# Design review: a nanobody against MJ0688

The target is UPF0146 protein MJ0688 from Methanocaldococcus jannaschii.

Target sequence: MNVKIIVEFIKKFAEENNCKKIAEIGIGFKFDVARELSKYFDLIAIDINEKAIEKAKLLGLNAYKDDLFNPNISLYKNIDLIYSIRPPRDLQPYILDLSKKVNANLIIRPLLNEMPIKELKLKNYKGEVFYIKEKQI

Starting nanobody, numbered sequentially along the chain: QVQLVESGGGLVQAGGSLRLSCAASGFTFSSYARNWYRQAPGKQRELVAAINSGGDTRYADFVKGRFTISRGNAKNTVYLQMNSLSVEDTAVYYCETETYTESGWDTTDYWGQGTQVTVSS

Folding the sequences together gives this model.
């Protein structure tokens, strides 16, 4: 997993789609991508694990606990882009549903031996693979 | 120790077909998911096709229905059937899988050594 390339792709996609407010879903304890992107965007970090959220806040991220099986939709109001790095397979349909409910662009970077739902478009970028959905206009 | 060995590459004329194989050995984790990547000289590596443990498949847009990824009866071998080959398909083709490390907190990639596919006009 190449953090620099992941940041570069997300930043480029967000700029091309005029995204200002973005959300990382399932941040866990891997903060490098969000910390870099927060320099350019209004970013929120989301996880169900309270210890991950506490650590994210200590590092200066705007972080909130949420359960994507029963999401608090108000957290995602006006989010332009949702992205998730290596989300659990069972969570992916719920992330997709959330992106549709709030009409946000979506980027998933899965484990390379897992695939997201067929609705997402595969993009090769500098040796990394992303799966995207552009929001409906 | 996981080992991935590709075979089936070679020289073929445009419009021709090749069948690539990826044999896996030394598994300590679930290792039935496999990806095919390719890299042409001076270009970046790109995903061609993927198959997961459940048999779901995905293809890059440039494949345009010409390639089929499949799993062998013994599940330790994955194939890439490549039809209607063109010069743009000339590359080294790699088999790959990404698994969690023993710690369970991070991932690692296992790559084969690659097999050369050369398509002549």
């Amino acid at each position: 997993m190449n953090v620099k390339i992941i940041v570069e792709f997300i930043k480029k996609f967000a700029e091309e789609n005029n995204c200002k407010k973005i959300a990382e879903i399932g941040i866990g304890f891997k903060f490098d991508v969000a910390r870099e992107l927060s320099k350019y965007f209004d970013l929120i970090a989301i996880d169900i694990n309270e210890k991950a959220i506490e650590k994210a806040k200590l590092l200066g991220l705007n972080a909130y606990k949420d359960d994507l099986f029963n999401p608090n939709i108000s957290l995602y109001k006006n989010i332009d882009l949702i992205y998730s790095i290596r989300p659990p397979r069972d969570l992916q349909p719920y992330i997709l549903d959330l992106s549709k409910k709030v009409n946000a662009n979506l980027i998933i970077r899965p484990l390379l031996n897992e695939m997201p739902i067929k609705e997402l478009k595969l993009k090769n970028y500098k040796g990394e693979v992303f799966y995207i959905k552009e929001k409906q206009i | 120790q996981v080992q991935l060995v590709e075979s089936g590459g070679g020289l073929v004329q445009a419009g021709g077909s090749l069948r690539l194989s990826c044999a896996a050995s030394g598994f300590t984790f679930s290792s039935y998911a496999r990806n095919w990547y390719r890299q042409a000289p001076g270009k970046q590596r790109e995903l061609v096709a993927a198959i997961n443990s459940g048999g779901d498949t995905r293809y890059a847009d440039f494949v345009k229905g010409r390639f089929t990824i499949s799993r062998g009866n013994a599940k330790n071998t994955v194939y890439l059937q490549m039809n209607s080959l063109s010069v743009e398909d000339t590359a080294v083709y790699y088999c790959e899988t990404e698994t969690y490390t023993e710690s369970g907190w991070d991932t690692t990639d296992y790559w084969g050594q690659g097999t050369q596919v050369t398509v002549s006009s």

All structures and changes in binding described here are computed, and none has been confirmed by measurement.

## CDR2 position 58 and CDR1 position 35

Round 1 makes R58Y in CDR2, which I'd call a predicted loser for binding the target. The mutation trades a flexible, positively charged side chain for an aromatic ring. Neither design can be placed on the target with confidence, so contacts cannot explain the result. The starting design remains the reference, the best design so far and the one each round builds on.

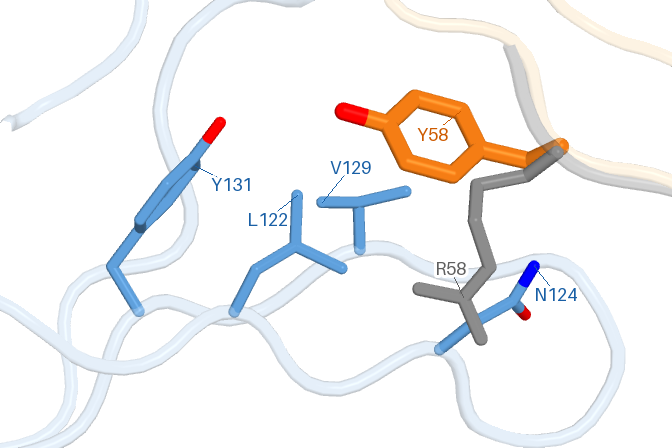
R58Y near target L122, N124, V129 and Y131, with the old binder laid onto the new pose, the old side chain in gray, the new one in orange and target residues in blue. These views use one predicted model apiece and draw its polar contacts as dashes; a bond that most other predictions lack is treated as absent in the text.

Round 2 makes N35Y in CDR1, and predicted affinity is compromised. A small polar amide gives way to a bulky ring, and the binder still has no reliable pose. There may be little room at this position, though there are no dependable contacts to support that inference. The mutation is dropped.

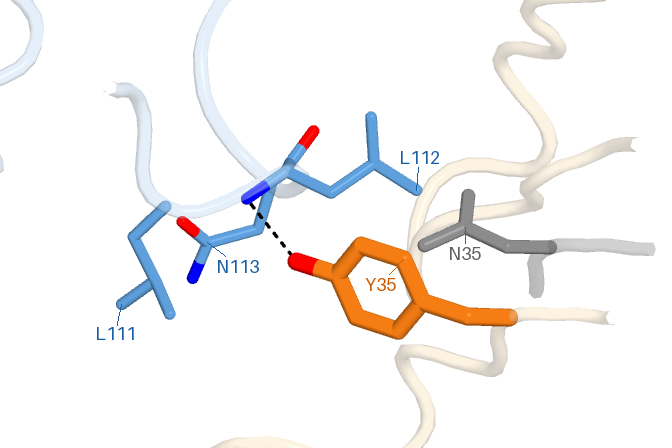
N35Y with target L111, L112 and N113.

Round 3 makes N35G at the same position, which improves computed affinity for the target. The binder now takes up a credible pose, with G35 just grazing target L112. Glycine has no side chain to contribute, so the likely benefit is space for the target loop carrying L112 to approach. That reading also fits the poorer result with tyrosine. The N35G design becomes the reference.

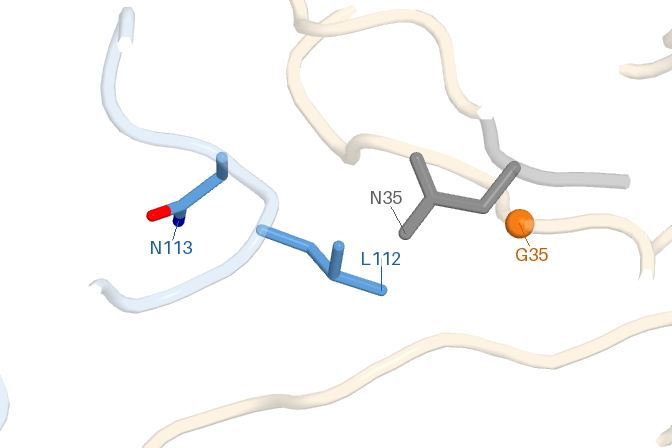
N35G with target L112 and N113.

## The CDR3 tip and the CDR2 flank

In round 4 the binder undergoes W105F in CDR3, and the complex is expected to form about as readily. W105 rests against target F29, while F105 lies against G28, F29 and K30. Elsewhere, binder A50 gains packing with target L112 and M115, and binder N52 hydrogen-bonds to the M115 backbone. In exchange, binder R45 loses its backbone hydrogen bond with target G127, and binder D56 leaves M115. Either aromatic ring seems to suit F29. The reference keeps W105.

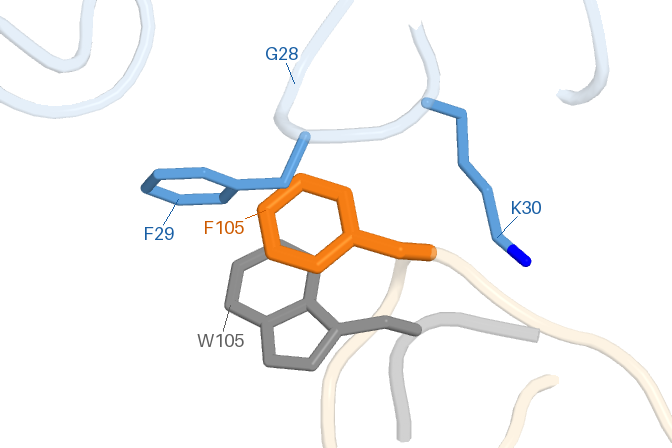
W105F with target G28, F29 and K30.

Round 5 tests R58V, and this variant is predicted to bind less strongly. In the reference, R58 lies against target P116 and Y131 and hydrogen-bonds to the backbone of I117. With valine, the binder's placement becomes uncertain. A short side chain that cannot donate a hydrogen bond may fail to replace an anchor that this particular reference needs. R58 stays.

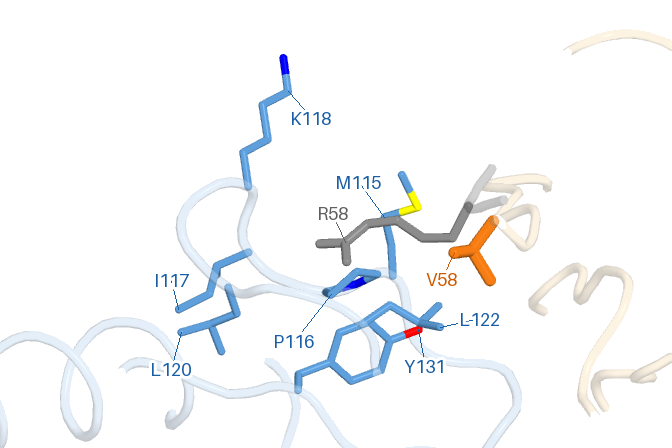
R58V with target M115, P116, I117, L122 and Y131.

## The base of CDR3

Round 6 makes E96S, which in the prediction leaves binding about as it is. E96 only brushes target L112, whereas S96 makes a backbone hydrogen bond to target N113. Binder Y32 gains packing with target L111, and binder A33 gains packing and a backbone hydrogen bond with target E114. However, binder Y37, D56 and T107 lose their respective contacts with target V129, M115 and L111. The gains and losses appear to cancel, and the reference is unchanged.

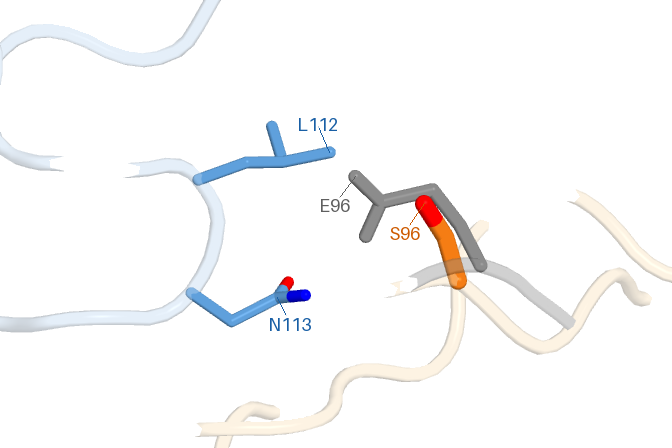
E96S with target L112 and N113.

Round 7 makes T97I, and I'd call it a loss for predicted binding. T97 has no persistent contact with the target, yet the isoleucine variant lacks a dependable pose. The contacts do not explain this, although a larger side chain without the hydroxyl might disturb the shape of CDR3. T97 is retained.

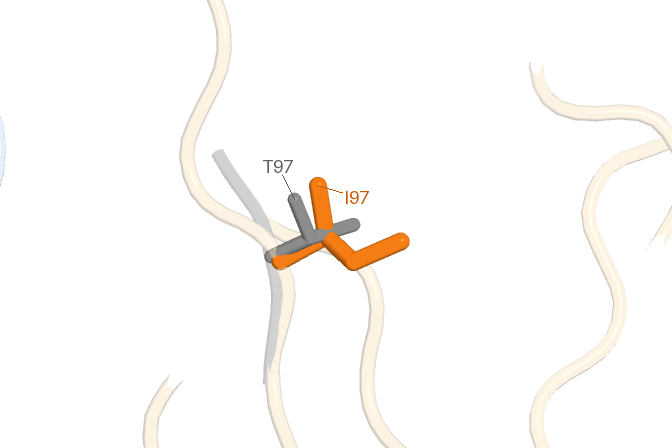
T97I, with the old binder laid onto the new pose and no target residue close enough to draw.

Round 8 makes E96G, and predicted affinity is greatly improved. Like serine, glycine replaces the glancing L112 contact with a backbone hydrogen bond to target N113, and the same contacts of binder Y37, D56 and T107 are lost. The gains differ: Y37 now hydrogen-bonds to N113, binder A50 packs against N113, and binder E98 hydrogen-bonds to the backbone of target L112.

Serine also removes the charge and makes the backbone bond, so those changes alone are unlikely to explain the gain. More plausibly, having no side chain at 96 lets the target loop settle among the surrounding polar groups. N35G/E96G becomes the reference.

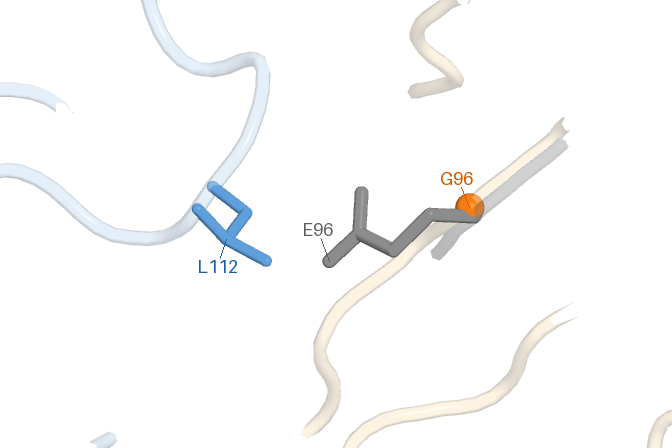
E96G with target L112.

## CDR2 and the surface around target M115

Round 9 combines D56M/R58V in CDR2, which leaves modelled affinity about where it was. D56 gives up a salt bridge with target R89, and M56 packs against target M115. R58, which in this reference contacts target M115 and Y131 and hydrogen-bonds to the L120 backbone, becomes a valine touching M115 and L122. In the binder framework, Q44 gains a hydrogen bond to the backbone of target K126, while R45 and L47 lose contacts with target G127 and L122.

New nonpolar packing may offset the lost polar bonds. Valine is tolerated here, unlike in round 5, but both the reference and position 56 differ, so neither can take the credit. The pair is not carried forward.

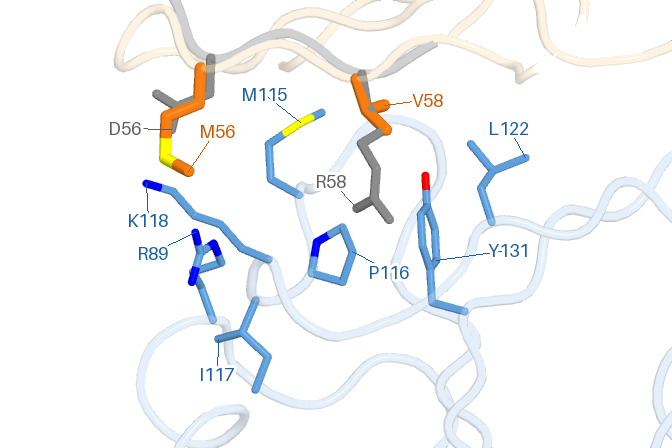
D56M/R58V with target R89, M115, P116, L122 and Y131.

In round 10 the binder undergoes N52A/D106W, and the complex is predicted to form about as readily. In CDR2, N52 contacts target M115, and A52 contacts both E114 and M115. In CDR3, the salt bridge from D106 to target K30 becomes tryptophan packing against that lysine. Binder A33 and S53 also pick up contacts with E114, and binder D56 with M115. The added contacts bring no clear advantage, perhaps because they only repay the lost charge pair, though the two mutations are not tested separately. Neither is kept.

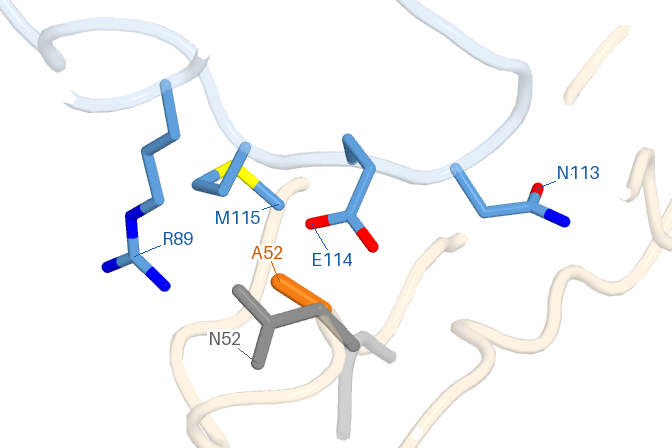
N52A with target R89, N113, E114 and M115.

Round 11 tests R34M/N52S, in CDR1 and CDR2, and this variant is expected to bind about as strongly. Residue 34 only skims target N113 as either arginine or methionine, and S52 retains little of the packing between N52 and target M115. Binder Y32, A33 and Q44 gain contacts with target L111, E114 and K126 respectively, while binder L47 loses target L122. Together with round 10, this suggests that the N52 amide is dispensable. The reference stands.

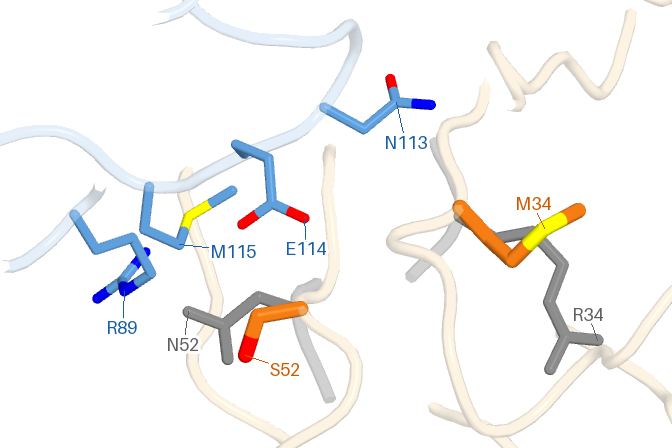
R34M/N52S with target R89, N113, E114 and M115.

Round 12 makes R58I, which slightly strengthens predicted binding. Arginine's hydrogen bond to the target L120 backbone goes, but I58 keeps target M115 and Y131 and adds P116 and L122. Binder D56 also packs against M115, and binder D109 hydrogen-bonds to the backbone of target M1.

The patch facing residue 58 is largely nonpolar, and isoleucine may fill it better than the shorter valine or the bulkier tyrosine. That comparison is tentative, since those residues were tried in other sequence contexts. N35G/R58I/E96G becomes the reference.

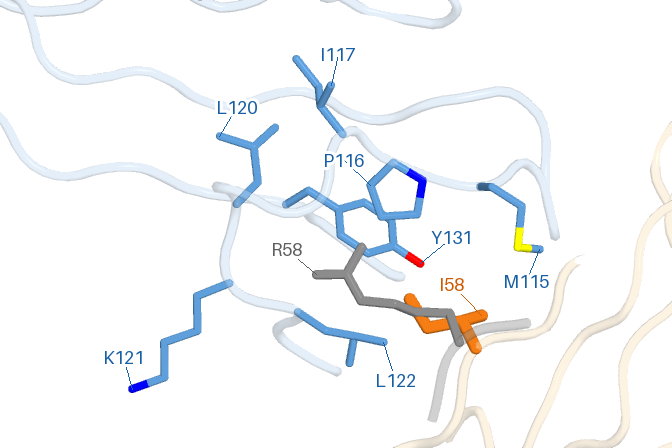
R58I with target M115, P116, L120, L122 and Y131.

## Contacts with target L111 and M1

Round 13 makes Y32V in CDR1, which I'd call neutral for predicted binding. Y32 lies against target L111, while V32 makes no lasting contact. Binder E98 gains a salt bridge with target R86, binder R45 adds packing and a hydrogen bond at target G127, and the bond from binder D109 to target M1 disappears. The ring's contribution seems either small or replaceable. The reference keeps Y32.

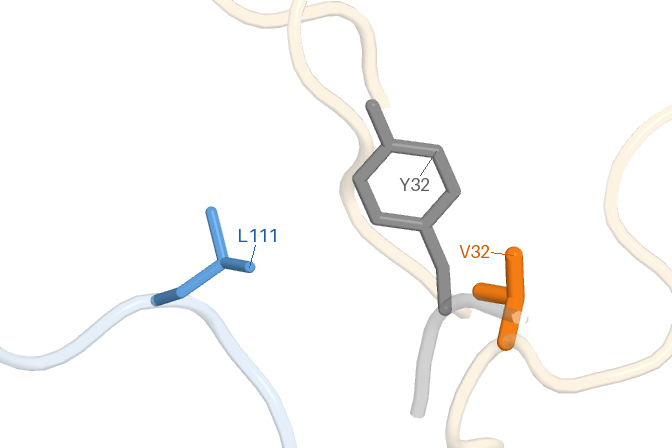
Y32V with target L111.

Round 14 makes D109M in CDR3, and computed affinity is compromised. The hydrogen bond to the target M1 backbone is lost, and methionine finds no stable partner. Binder A33 and A50 gain packing with target L112, and binder N52 with target N113. Meanwhile binder Y37 and A50 lose their hold on N113, and binder D56 leaves target M115. The M1 bond also vanishes in round 13 without a penalty, so the rearrangement around N113 may be the more important change. D109 stays.

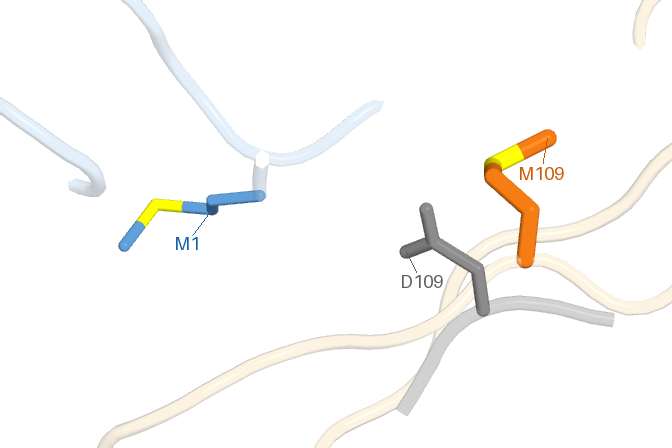
D109M with target M1.

## The whole interface

The best design in the series is N35G/R58I/E96G, which has a confidently modelled interface and is predicted to bind far better than the start.

Final sequence: QVQLVESGGGLVQAGGSLRLSCAASGFTFSSYARGWYRQAPGKQRELVAAINSGGDTIYADFVKGRFTISRGNAKNTVYLQMNSLSVEDTAVYYCGTETYTESGWDTTDYWGQGTQVTVSS

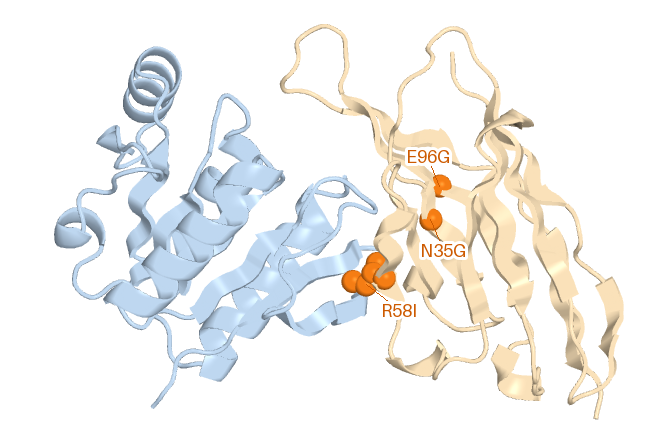
The final complex, with the target in pale blue, the binder in pale orange and the changes N35G, R58I and E96G as orange spheres.

The predictions chiefly favor a binder that makes room for the target's L111–N113 loop. Glycines at binder positions 35 and 96 appear to provide that room. Around them, binder Y37, Y100 and W111 offer aromatic surfaces to the two leucines, and A33, Y37 and G96 hydrogen-bond to N113. The acidic binder residue E98 bonds to the L112 backbone and pairs with target R109.

On one flank, the predictions slightly favor isoleucine at binder position 58, against target M115, P116, L122 and Y131. On the other, either tryptophan or phenylalanine at 105 suits target F29, with binder D106 and T107 making polar contacts to target K30 and R86. Binder framework residues 44–47 meet the target's N124–V129 segment, partly through backbone hydrogen bonds. Many of these supporting positions are never varied, so their roles rest on the modelled structure alone.

The predictions argue against a bulky ring at 35, isoleucine at 97, methionine at 109, and tyrosine or valine as lone changes at 58 in the backgrounds tried. At 96, even a side chain as small as serine misses the gain predicted for glycine.